# A minibinder against a phosphoglycerate mutase-like protein

The binder covers a patch of helices and loops on its target, a phosphoglycerate mutase-like protein from Dothideomycetidae. This surface mixes acidic side chains and histidines with aromatic and aliphatic groups, and the 67-residue minibinder lays two helices across it. Every structure and binding effect described here is inferred by computation, and none has been measured.

Target sequence: MPPILHLVRHAEGWHNIADHGEDIHDPFLTPHGEEQCKLLRESFSYHDDIELLLASPMKRTIQTCRLSFKQVVDRGQRILLMPLAQEASSTQMDTGSTVEQIKEAFGDLVDTHRAAEVHPHWMKNVGRFGPDAEAQIGRAKELRQFIMGRPETHIVLVSHGAFAHAITGNFTKDGKETTRMWENAECRTYTFDESSGDEAKIIETEDSKGRRPSLSLKD

Starting binder sequence: LTQEEKTAIYLTKQVYKGMKELKRNGLDTSKETIQKYVRWFAIGVSLDLTNERVKEIAKEIYDRVNQ

Folding the sequences together gives this model.
């Protein structure tokens, strides 16, 4: 059976609140962002079920994963970095760091072998990693196929607010997002529709939908 | 002002705003915590700070947040 997927938008990064935040290269979490991770860690019900941690190769997504799923990391899980899960812009804030810089910041916490295979193209947000809708839909499908093929029963993926719409099939070819924006550090849980074949479509669980209030003033 | 000085002023302002929010919520605003966020921000804006300069900036922010 395909995994259950817990999809998380990274917590608040400096780019989210700083004046001209888009000019900050690959920003870390803010102090508030770290607190958001602690709140997610405390409310998340599936820590004992998680068998694989995936994150976009950005510092903010790695930090979110480490802090929110500390119990999983502490029992020996590394975070597998997934360039396919990166954000959809060409600005400095969404431009990746080198594998060397990531290893300097996070050491043995991260597994960088997949990021190293596509270096440097993933860091430049061009081609299949580009910001256009076709590129986003294409790599989102590839990412869903990768996850669907995994033997683990529960998987965490930490990604980004905009790209999460493409991951979940809530993004049109003309660039429209068709579901509510993730809040920072928000988790939504999905199952795979095995009848979707190569599309590897995912469906949000009813329990996950029930975690959202009908109205959020922050969104 | 040099570009480096402008960048340091920008960094100080942004980290101060973040630490004020943390203080308002009753959370850790120690000098060590502020130094961490100063270092993190500096990486993102390519500002090469000495350890002494990090401590100076963090002390300024600390005094403003905690007094």
């Amino acid at each position: 059976m395909p995994p259950i997927l817990h999809l998380v938008r990274h917590a608040e990064g400096w780019h989210n609140i700083a004046d001209h935040g888009e000019d900050i290269h690959d920003p870390f979490l803010t102090p508030h962002g770290e607190e958001q991770c602690k709140l997610l860690r405390e409310s998340f019900s599936y820590h004992d079920d998680i068998e694989l941690l995936l994150a976009s190769p950005m510092k903010r997504t790695i930090q979110t994963c480490r802090l929110s799923f500390k119990q999983v990391v502490d029992r020996g899980q590394r975070i597998l970095l997934m360039p396919l899960a990166q954000e959809a812009s060409s600005t400095q804030m969404d431009t990746g760091s080198t594998v060397e810089q990531i290893k300097e910041a996070f050491g043995d916490l991260v597994d960088t072998h997949r990021a190293a295979e596509v270096h440097p193209h993933w860091m430049k947000n061009v081609g299949r990693f580009g910001p256009d809708a076709e590129a986003q839909i294409g790599r989102a499908k590839e990412l869903r196929q990768f996850i669907m093929g995994r033997p683990e029963t529960h998987i965490v993926l930490v990604s980004h607010g905009a790209f999460a719409h493409a991951i979940t099939g809530n993004f049109t070819k003309d660039g429209k997002e068709t579901t509510r924006m993730w809040e920072n550090a928000e988790c939504r849980t999905y199952t795979f529709d095995e009848s979707s074949g190569d599309e590897a479509k995912i469906i949000e669980t009813e329990d996950s939908k029930g975690r959202r209030p009908s109205l959020s003033l922050k969104d | 002002l040099t570009q480096e000085e402008k960048t340091a002023i920008y960094l100080t302002k942004q980290v101060y705003k973040g630490m004020k929010e943390l203080k308002r919520n009753g959370l850790d605003t120690s000098k060590e915590t502020i130094q961490k966020y100063v270092r993190w921000f500096a990486i993102g804006v390519s500002l090469d700070l000495t350890n002494e300069r990090v401590k100076e900036i963090a002390k300024e922010i600390y005094d403003r947040v905690n007094q």

Each step mutates the baseline, meaning the best design so far, and is compared with it.

## The face spanning target Asp19, Pro31 and Glu34

Step 1 puts arginine in place of Gln14, on the binder's first helix. The glutamine rests against target Ala18 and hydrogen-bonds to the backbone and side chain of target Asp19. The mutation is strongly disfavored by the calculation, and the starting design remains the baseline. No reliable binding arrangement emerges. Arginine might seem a natural partner for aspartate, but it is probably too long to reproduce the amide's close hydrogen bonds.

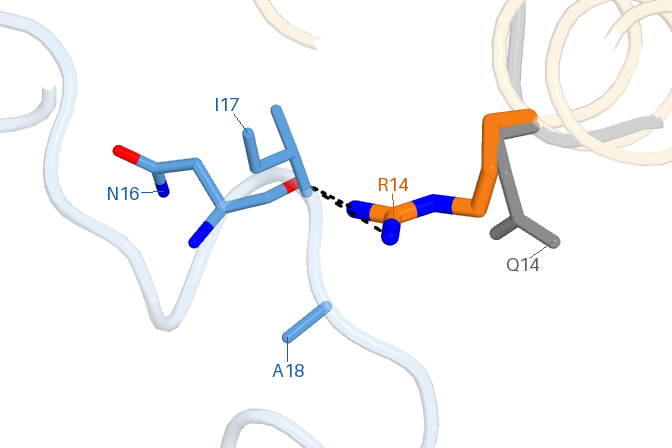
Arginine in place of Gln14 with target Asn16, Ile17 and Ala18, the old binder overlaid on the new pose; the old side chain is gray, the new one orange and target residues blue. The close-ups each come from a single predicted structure, whose polar contacts are dashed; only those that persist from model to model count as bonds in the text.

Step 2 combines aspartate in place of Gly18 with serine in place of Leu27. The glycine, in the first helix, grazes target Trp14 and Pro31, while the leucine, in a loop, leans on target Glu35. The pair is predicted to bind far more weakly and is dropped. The binder cannot be placed with confidence. Crowding a charge against nonpolar rings could be responsible, as could losing the leucine contact.

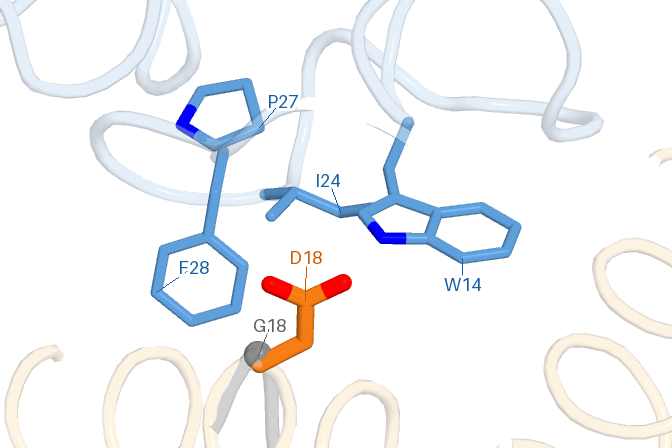
Aspartate in place of Gly18 with target Trp14, Ile24, Pro27 and Phe28, the old binder overlaid on the new pose.

Step 3 tries tryptophan in place of Met19 and valine in place of Trp40. The methionine only brushes target Pro31, whereas Trp40, on the binder's second helix, lies against target Phe28, Glu34 and Gln63. This variant underperforms badly in silico and is set aside. With its placement uncertain, added bulk at one site cannot be separated from lost packing at the other.

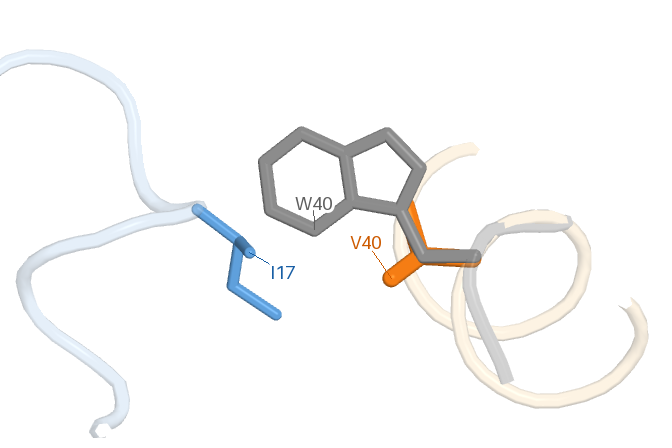
Valine in place of Trp40 with target Ile17, the old binder overlaid on the new pose.

In step 4, asparagine in place of Val15, which lightly touches target Trp14, accompanies methionine in place of Trp40, the partner of target Phe28, Glu34 and Gln63. The result is far inferior by the score, so the baseline stands. The model finds no dependable complex. Methionine may be a poor substitute for a broad ring, or asparagine too polar for its surroundings.

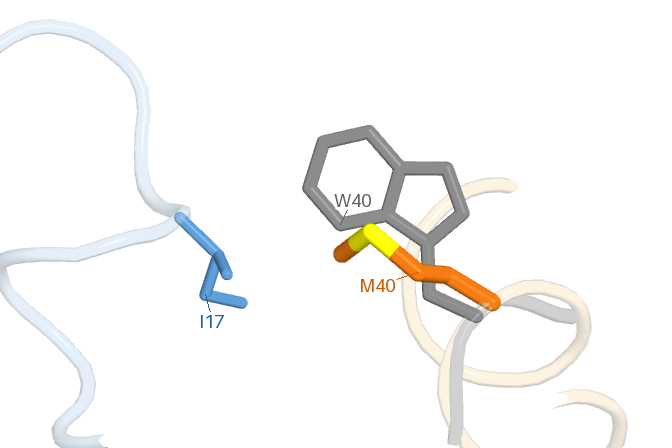
Methionine in place of Trp40 with target Ile17, the old binder overlaid on the new pose.

Step 5 introduces phenylalanine in place of Leu22, a first-helix residue that sits against target Pro31. The mutation is predicted to be highly deleterious and is discarded. The resulting geometry is uncertain, but the space beside the proline may be too tight for a rigid aromatic ring.

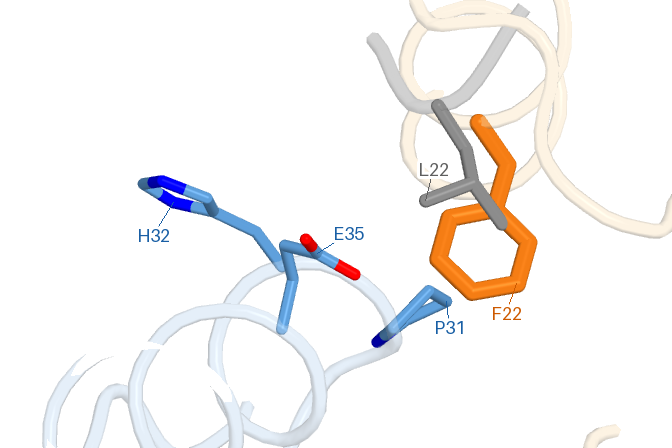
Phenylalanine in place of Leu22, with target Pro31, His32 and Glu35.

Step 6 tests histidine in place of Tyr10, which reaches from the first helix to touch target Asp19 and hydrogen-bond to its backbone. The calculation heavily disfavors the change, leaving the baseline as it is. No trustworthy contacts can be read from this model. Histidine plausibly falls short of the backbone that tyrosine reaches.

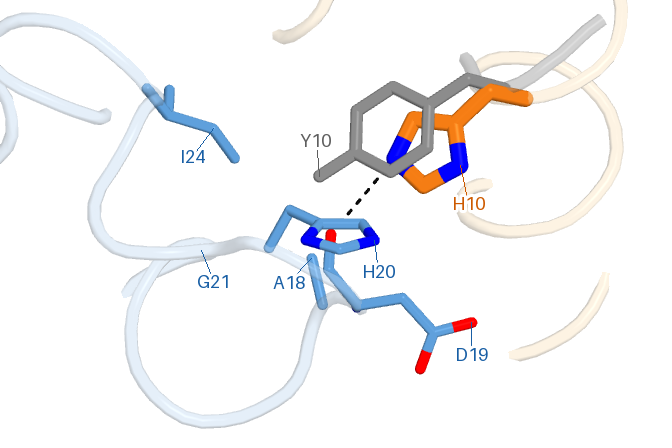
Histidine in place of Tyr10, with target Ala18, Asp19, His20, Gly21 and Ile24.

Step 7 puts methionine in place of Tyr37. This second-helix tyrosine nestles among target Trp14, Thr30, Pro31 and Glu34 and hydrogen-bonds to the glutamate. Much weaker binding is predicted, and the tyrosine stays. The variant has no well-defined docked position, perhaps because methionine supplies neither a flat ring nor a hydrogen-bond donor.

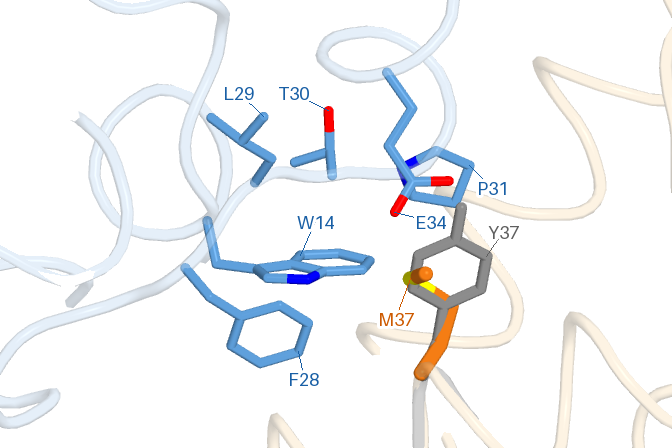
Methionine in place of Tyr37, with target residues including Trp14, Thr30, Pro31 and Glu34.

## Around target His32

Step 8 brings lysine in place of Glu21, a first-helix residue with no lasting target contact. The mutation is favored by the calculation and enters the baseline. The lysine forms a salt bridge with target Glu12 and lies along target His32, while binder Val15 settles against target Trp14. Reversing the charge probably turns repulsion near an acidic residue into attraction.

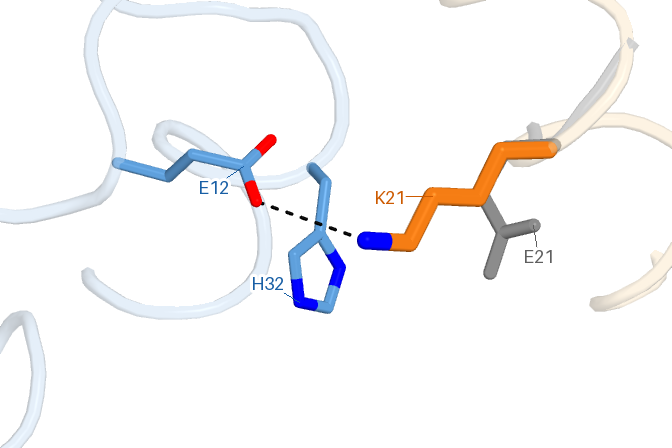
Lysine in place of Glu21, with target Glu12 and His32.

Step 9 tries histidine in place of Tyr37, which in this baseline touches target Trp14, Pro31 and Glu34 and hydrogen-bonds to the glutamate. The variant outperforms the baseline in silico and replaces it. Histidine keeps that hydrogen bond and fits against target Trp14, Thr30 and Pro31. Elsewhere, binder Leu22 gains contact with target His32, and binder Phe41 with target Ala18. Unlike methionine, histidine preserves both ring and donor, and its smaller size may let the helices seat more closely.

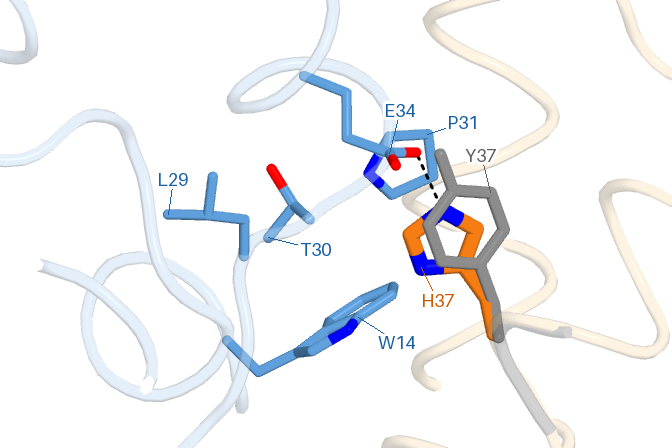
Histidine in place of Tyr37, with target Trp14, Leu29, Thr30, Pro31 and Glu34.

Step 10 pairs alanine in place of Leu22 with leucine in place of Asn25, both in the first helix. The old leucine touches target Pro31 and His32, and the asparagine has no consistent partner. This design is predicted to bind more tightly, and both mutations are carried forward. Binder Ala22 retains the proline contact, Leu25 takes over the packing against target His32, and binder His37 adds a hydrogen bond to target Trp14. Moving nonpolar bulk a turn along the helix may improve the fit, although neither mutation can be credited alone.

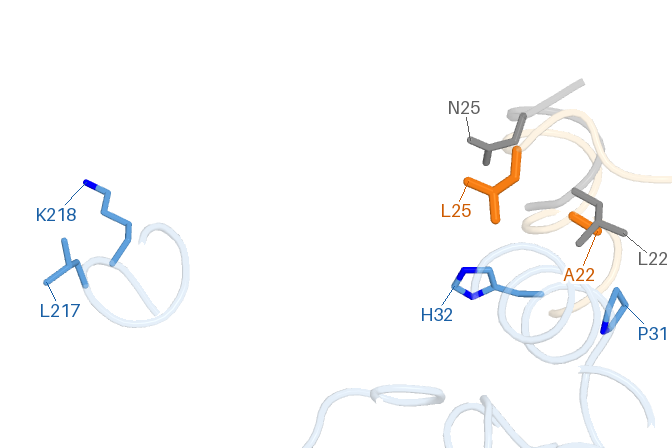
Alanine in place of Leu22 and leucine in place of Asn25, with target Pro31, His32, Leu217 and Lys218.

## The acidic sites at target Asp19 and Glu34

Step 11 puts asparagine in place of Gln14, which now rests on target Ala18 and Asp19 and hydrogen-bonds to the aspartate's backbone and side chain. The mutation is predicted to be neutral and is not adopted. Asparagine holds the alanine contact and the backbone bond but loses the others, while binder Tyr10 gains a bond to the backbone of target His20. Set beside the arginine result, this suggests that an amide able to meet the backbone matters most here.

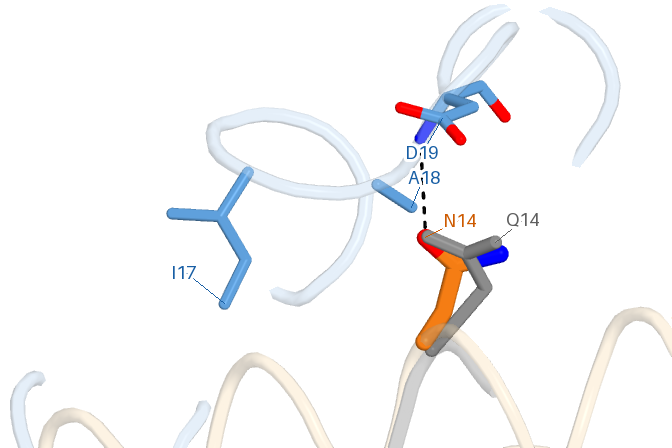
Asparagine in place of Gln14, with target Ile17, Ala18 and Asp19.

Step 12 tests leucine in place of His37, whose ring hydrogen-bonds to target Trp14 and Glu34 and contacts Trp14, Thr30 and Pro31. The variant is inferior by the score, so histidine remains. Leucine still touches target Trp14 and Pro31 but makes no hydrogen bonds. Binder Leu27 picks up target Pro31, yet binder Val15, Met19 and Trp40 lose contact with target Trp14, Pro31 and Glu34, respectively. As with methionine, nonpolar bulk alone seems insufficient at this site.

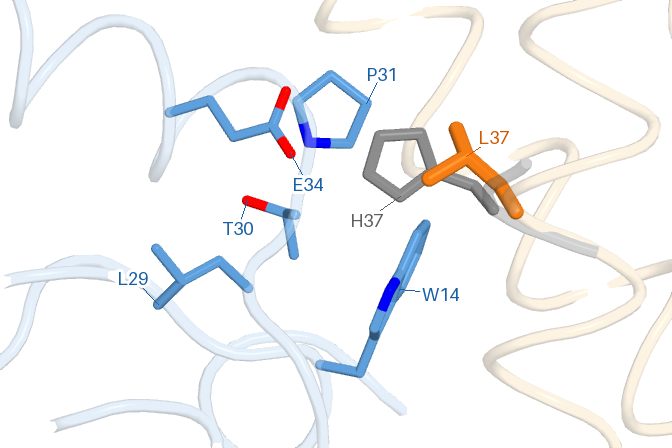
Leucine in place of His37, with target Trp14, Leu29, Thr30, Pro31 and Glu34.

Step 13 combines leucine in place of His37, the hydrogen-bond partner of target Trp14 and Glu34, with leucine in place of Trp40, which spans target Phe28, Glu34 and Gln63. The pair is strongly disfavored by the calculation and is dropped. Binder Leu37 touches target Phe28 and Pro31, Leu40 reaches only the phenylalanine, and the salt bridge from binder Lys36 to target Glu34 disappears. Since the setback exceeds that of step 12, tryptophan's broad ring probably contributes in its own right, at least alongside Leu37.

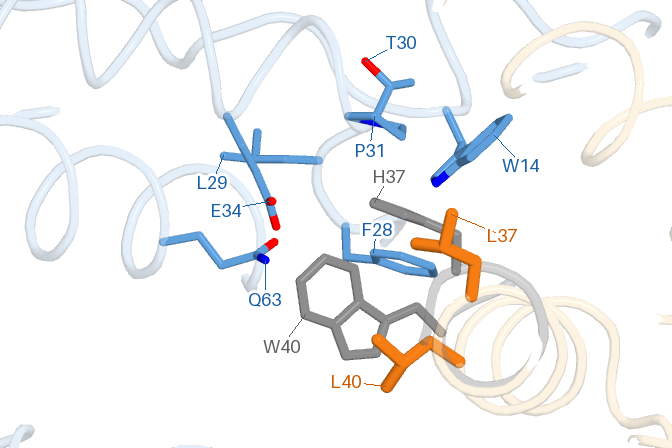
Leucine in place of both His37 and Trp40, with target residues including Trp14, Phe28, Pro31, Glu34 and Gln63.

Step 14 introduces arginine in place of Lys13, which forms a salt bridge from the first helix to target Asp19. The two designs perform about equally in silico, and lysine is kept. Arginine makes no persistent target contact, which suggests that this bridge contributes little.

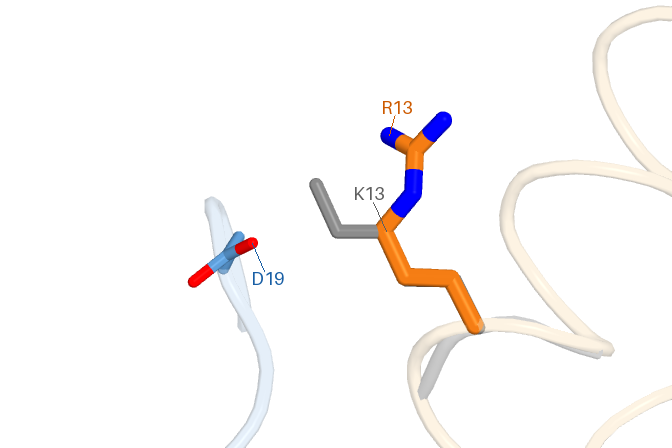
Arginine in place of Lys13, with target Asp19.

Step 15 puts methionine in place of Lys13, removing the charge that pairs with target Asp19. Predicted binding is essentially unchanged, and the baseline stays. Methionine also finds no steady partner. The bridge may be dispensable because binder Tyr10, Gln14 and Lys17 already engage the same aspartate.

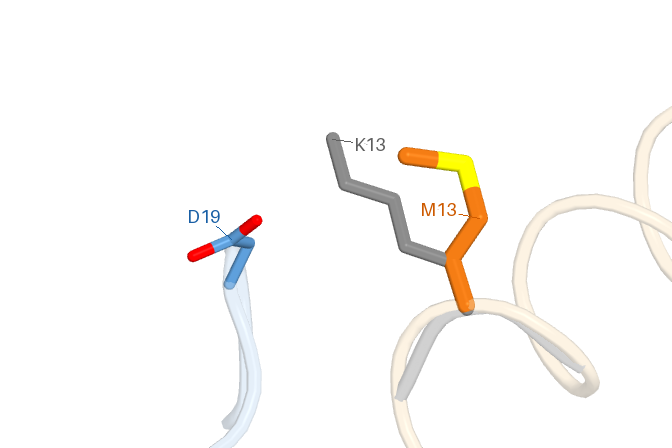
Methionine in place of Lys13, with target Asp19.

## The nonpolar surface at target Ile24 and Phe28

Step 16 tries tyrosine in place of Phe41, a second-helix ring lodged against target Trp14, Ala18 and Ile24. The calculation shows no real preference, so phenylalanine remains. Tyrosine touches the same residues, implying that the ring does the work and the hydroxyl is simply tolerated.

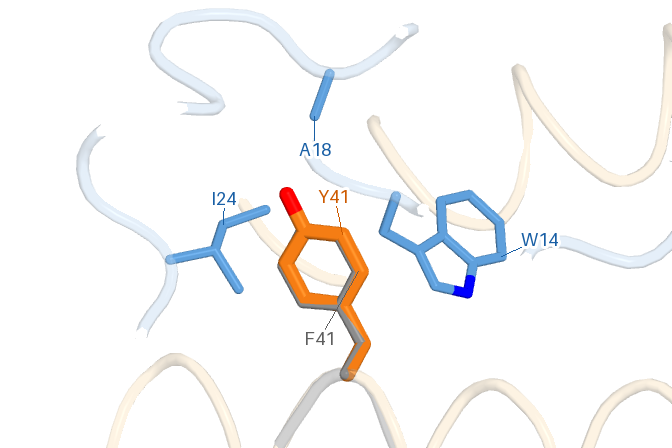
Tyrosine in place of Phe41, with target Trp14, Ala18 and Ile24.

In step 17, valine in place of Ile43 shortens a second-helix side chain that leans on target Phe28. The variant is comparable by the score and is not carried forward. Valine still reaches the phenylalanine, so isoleucine's extra carbon appears to add little.

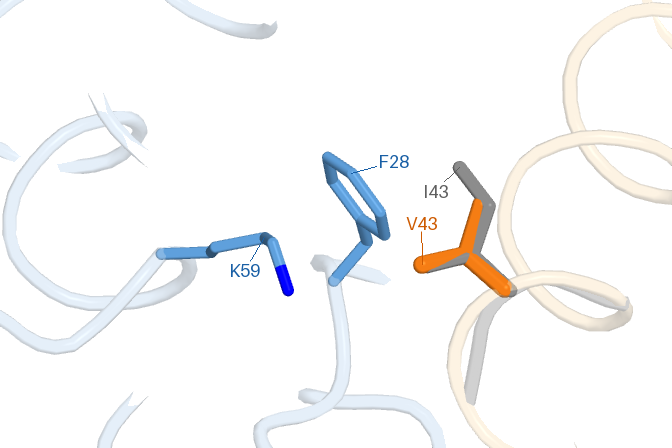
Valine in place of Ile43, with target Phe28 and Lys59.

Step 18 puts glutamate in place of Phe41, the ring that meets target Trp14, Ala18 and Ile24. The mutation is predicted to be severely deleterious and is rejected. No credible bound arrangement results. Glutamate probably both removes the aromatic packing and presents a charge to a nonpolar patch.

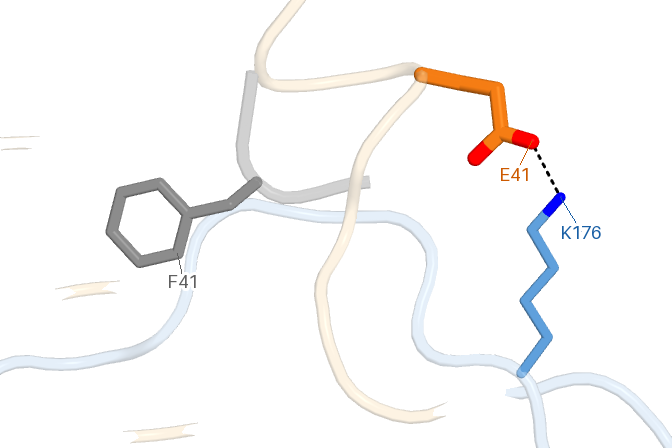
Glutamate in place of Phe41 with target Lys176, the old binder overlaid on the new pose.

## The whole interface

The best design in the series is the baseline set in step 10, which is far superior to the start by the score and has a confidently modelled interface. It carries lysine in place of Glu21, alanine in place of Leu22, leucine in place of Asn25 and histidine in place of Tyr37.

Final binder sequence: LTQEEKTAIYLTKQVYKGMKKAKRLGLDTSKETIQKHVRWFAIGVSLDLTNERVKEIAKEIYDRVNQ

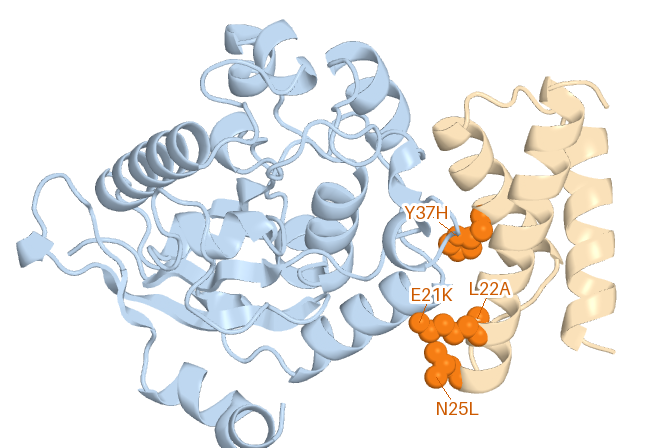
The final complex, with the target pale blue, the binder pale orange and the side chains that differ from the start as orange spheres.

On the binder's second helix, the predictions favor a cluster of rings. Position 37 does best with a compact ring that hydrogen-bonds to target Glu34 and Trp14, with histidine ahead of tyrosine. Tryptophan appears to suit position 40, although it is never mutated alone. Position 41 takes phenylalanine or tyrosine, and nearby position 43 accepts isoleucine or valine.

On the first helix, they favor tyrosine at position 10 and an amide at 14 to meet the backbone of target Asp19, along with lysine at 21 opposite target Glu12. Alanine at 22 together with leucine at 25 suits target Pro31 and His32, while binder position 13 tolerates losing its charge.

The calculations argue against purely nonpolar chains at binder position 37, an acid at 41, arginine at 14, histidine at 10 and phenylalanine at 22. Every variant with a smaller side chain at position 40 is also predicted to bind much more weakly.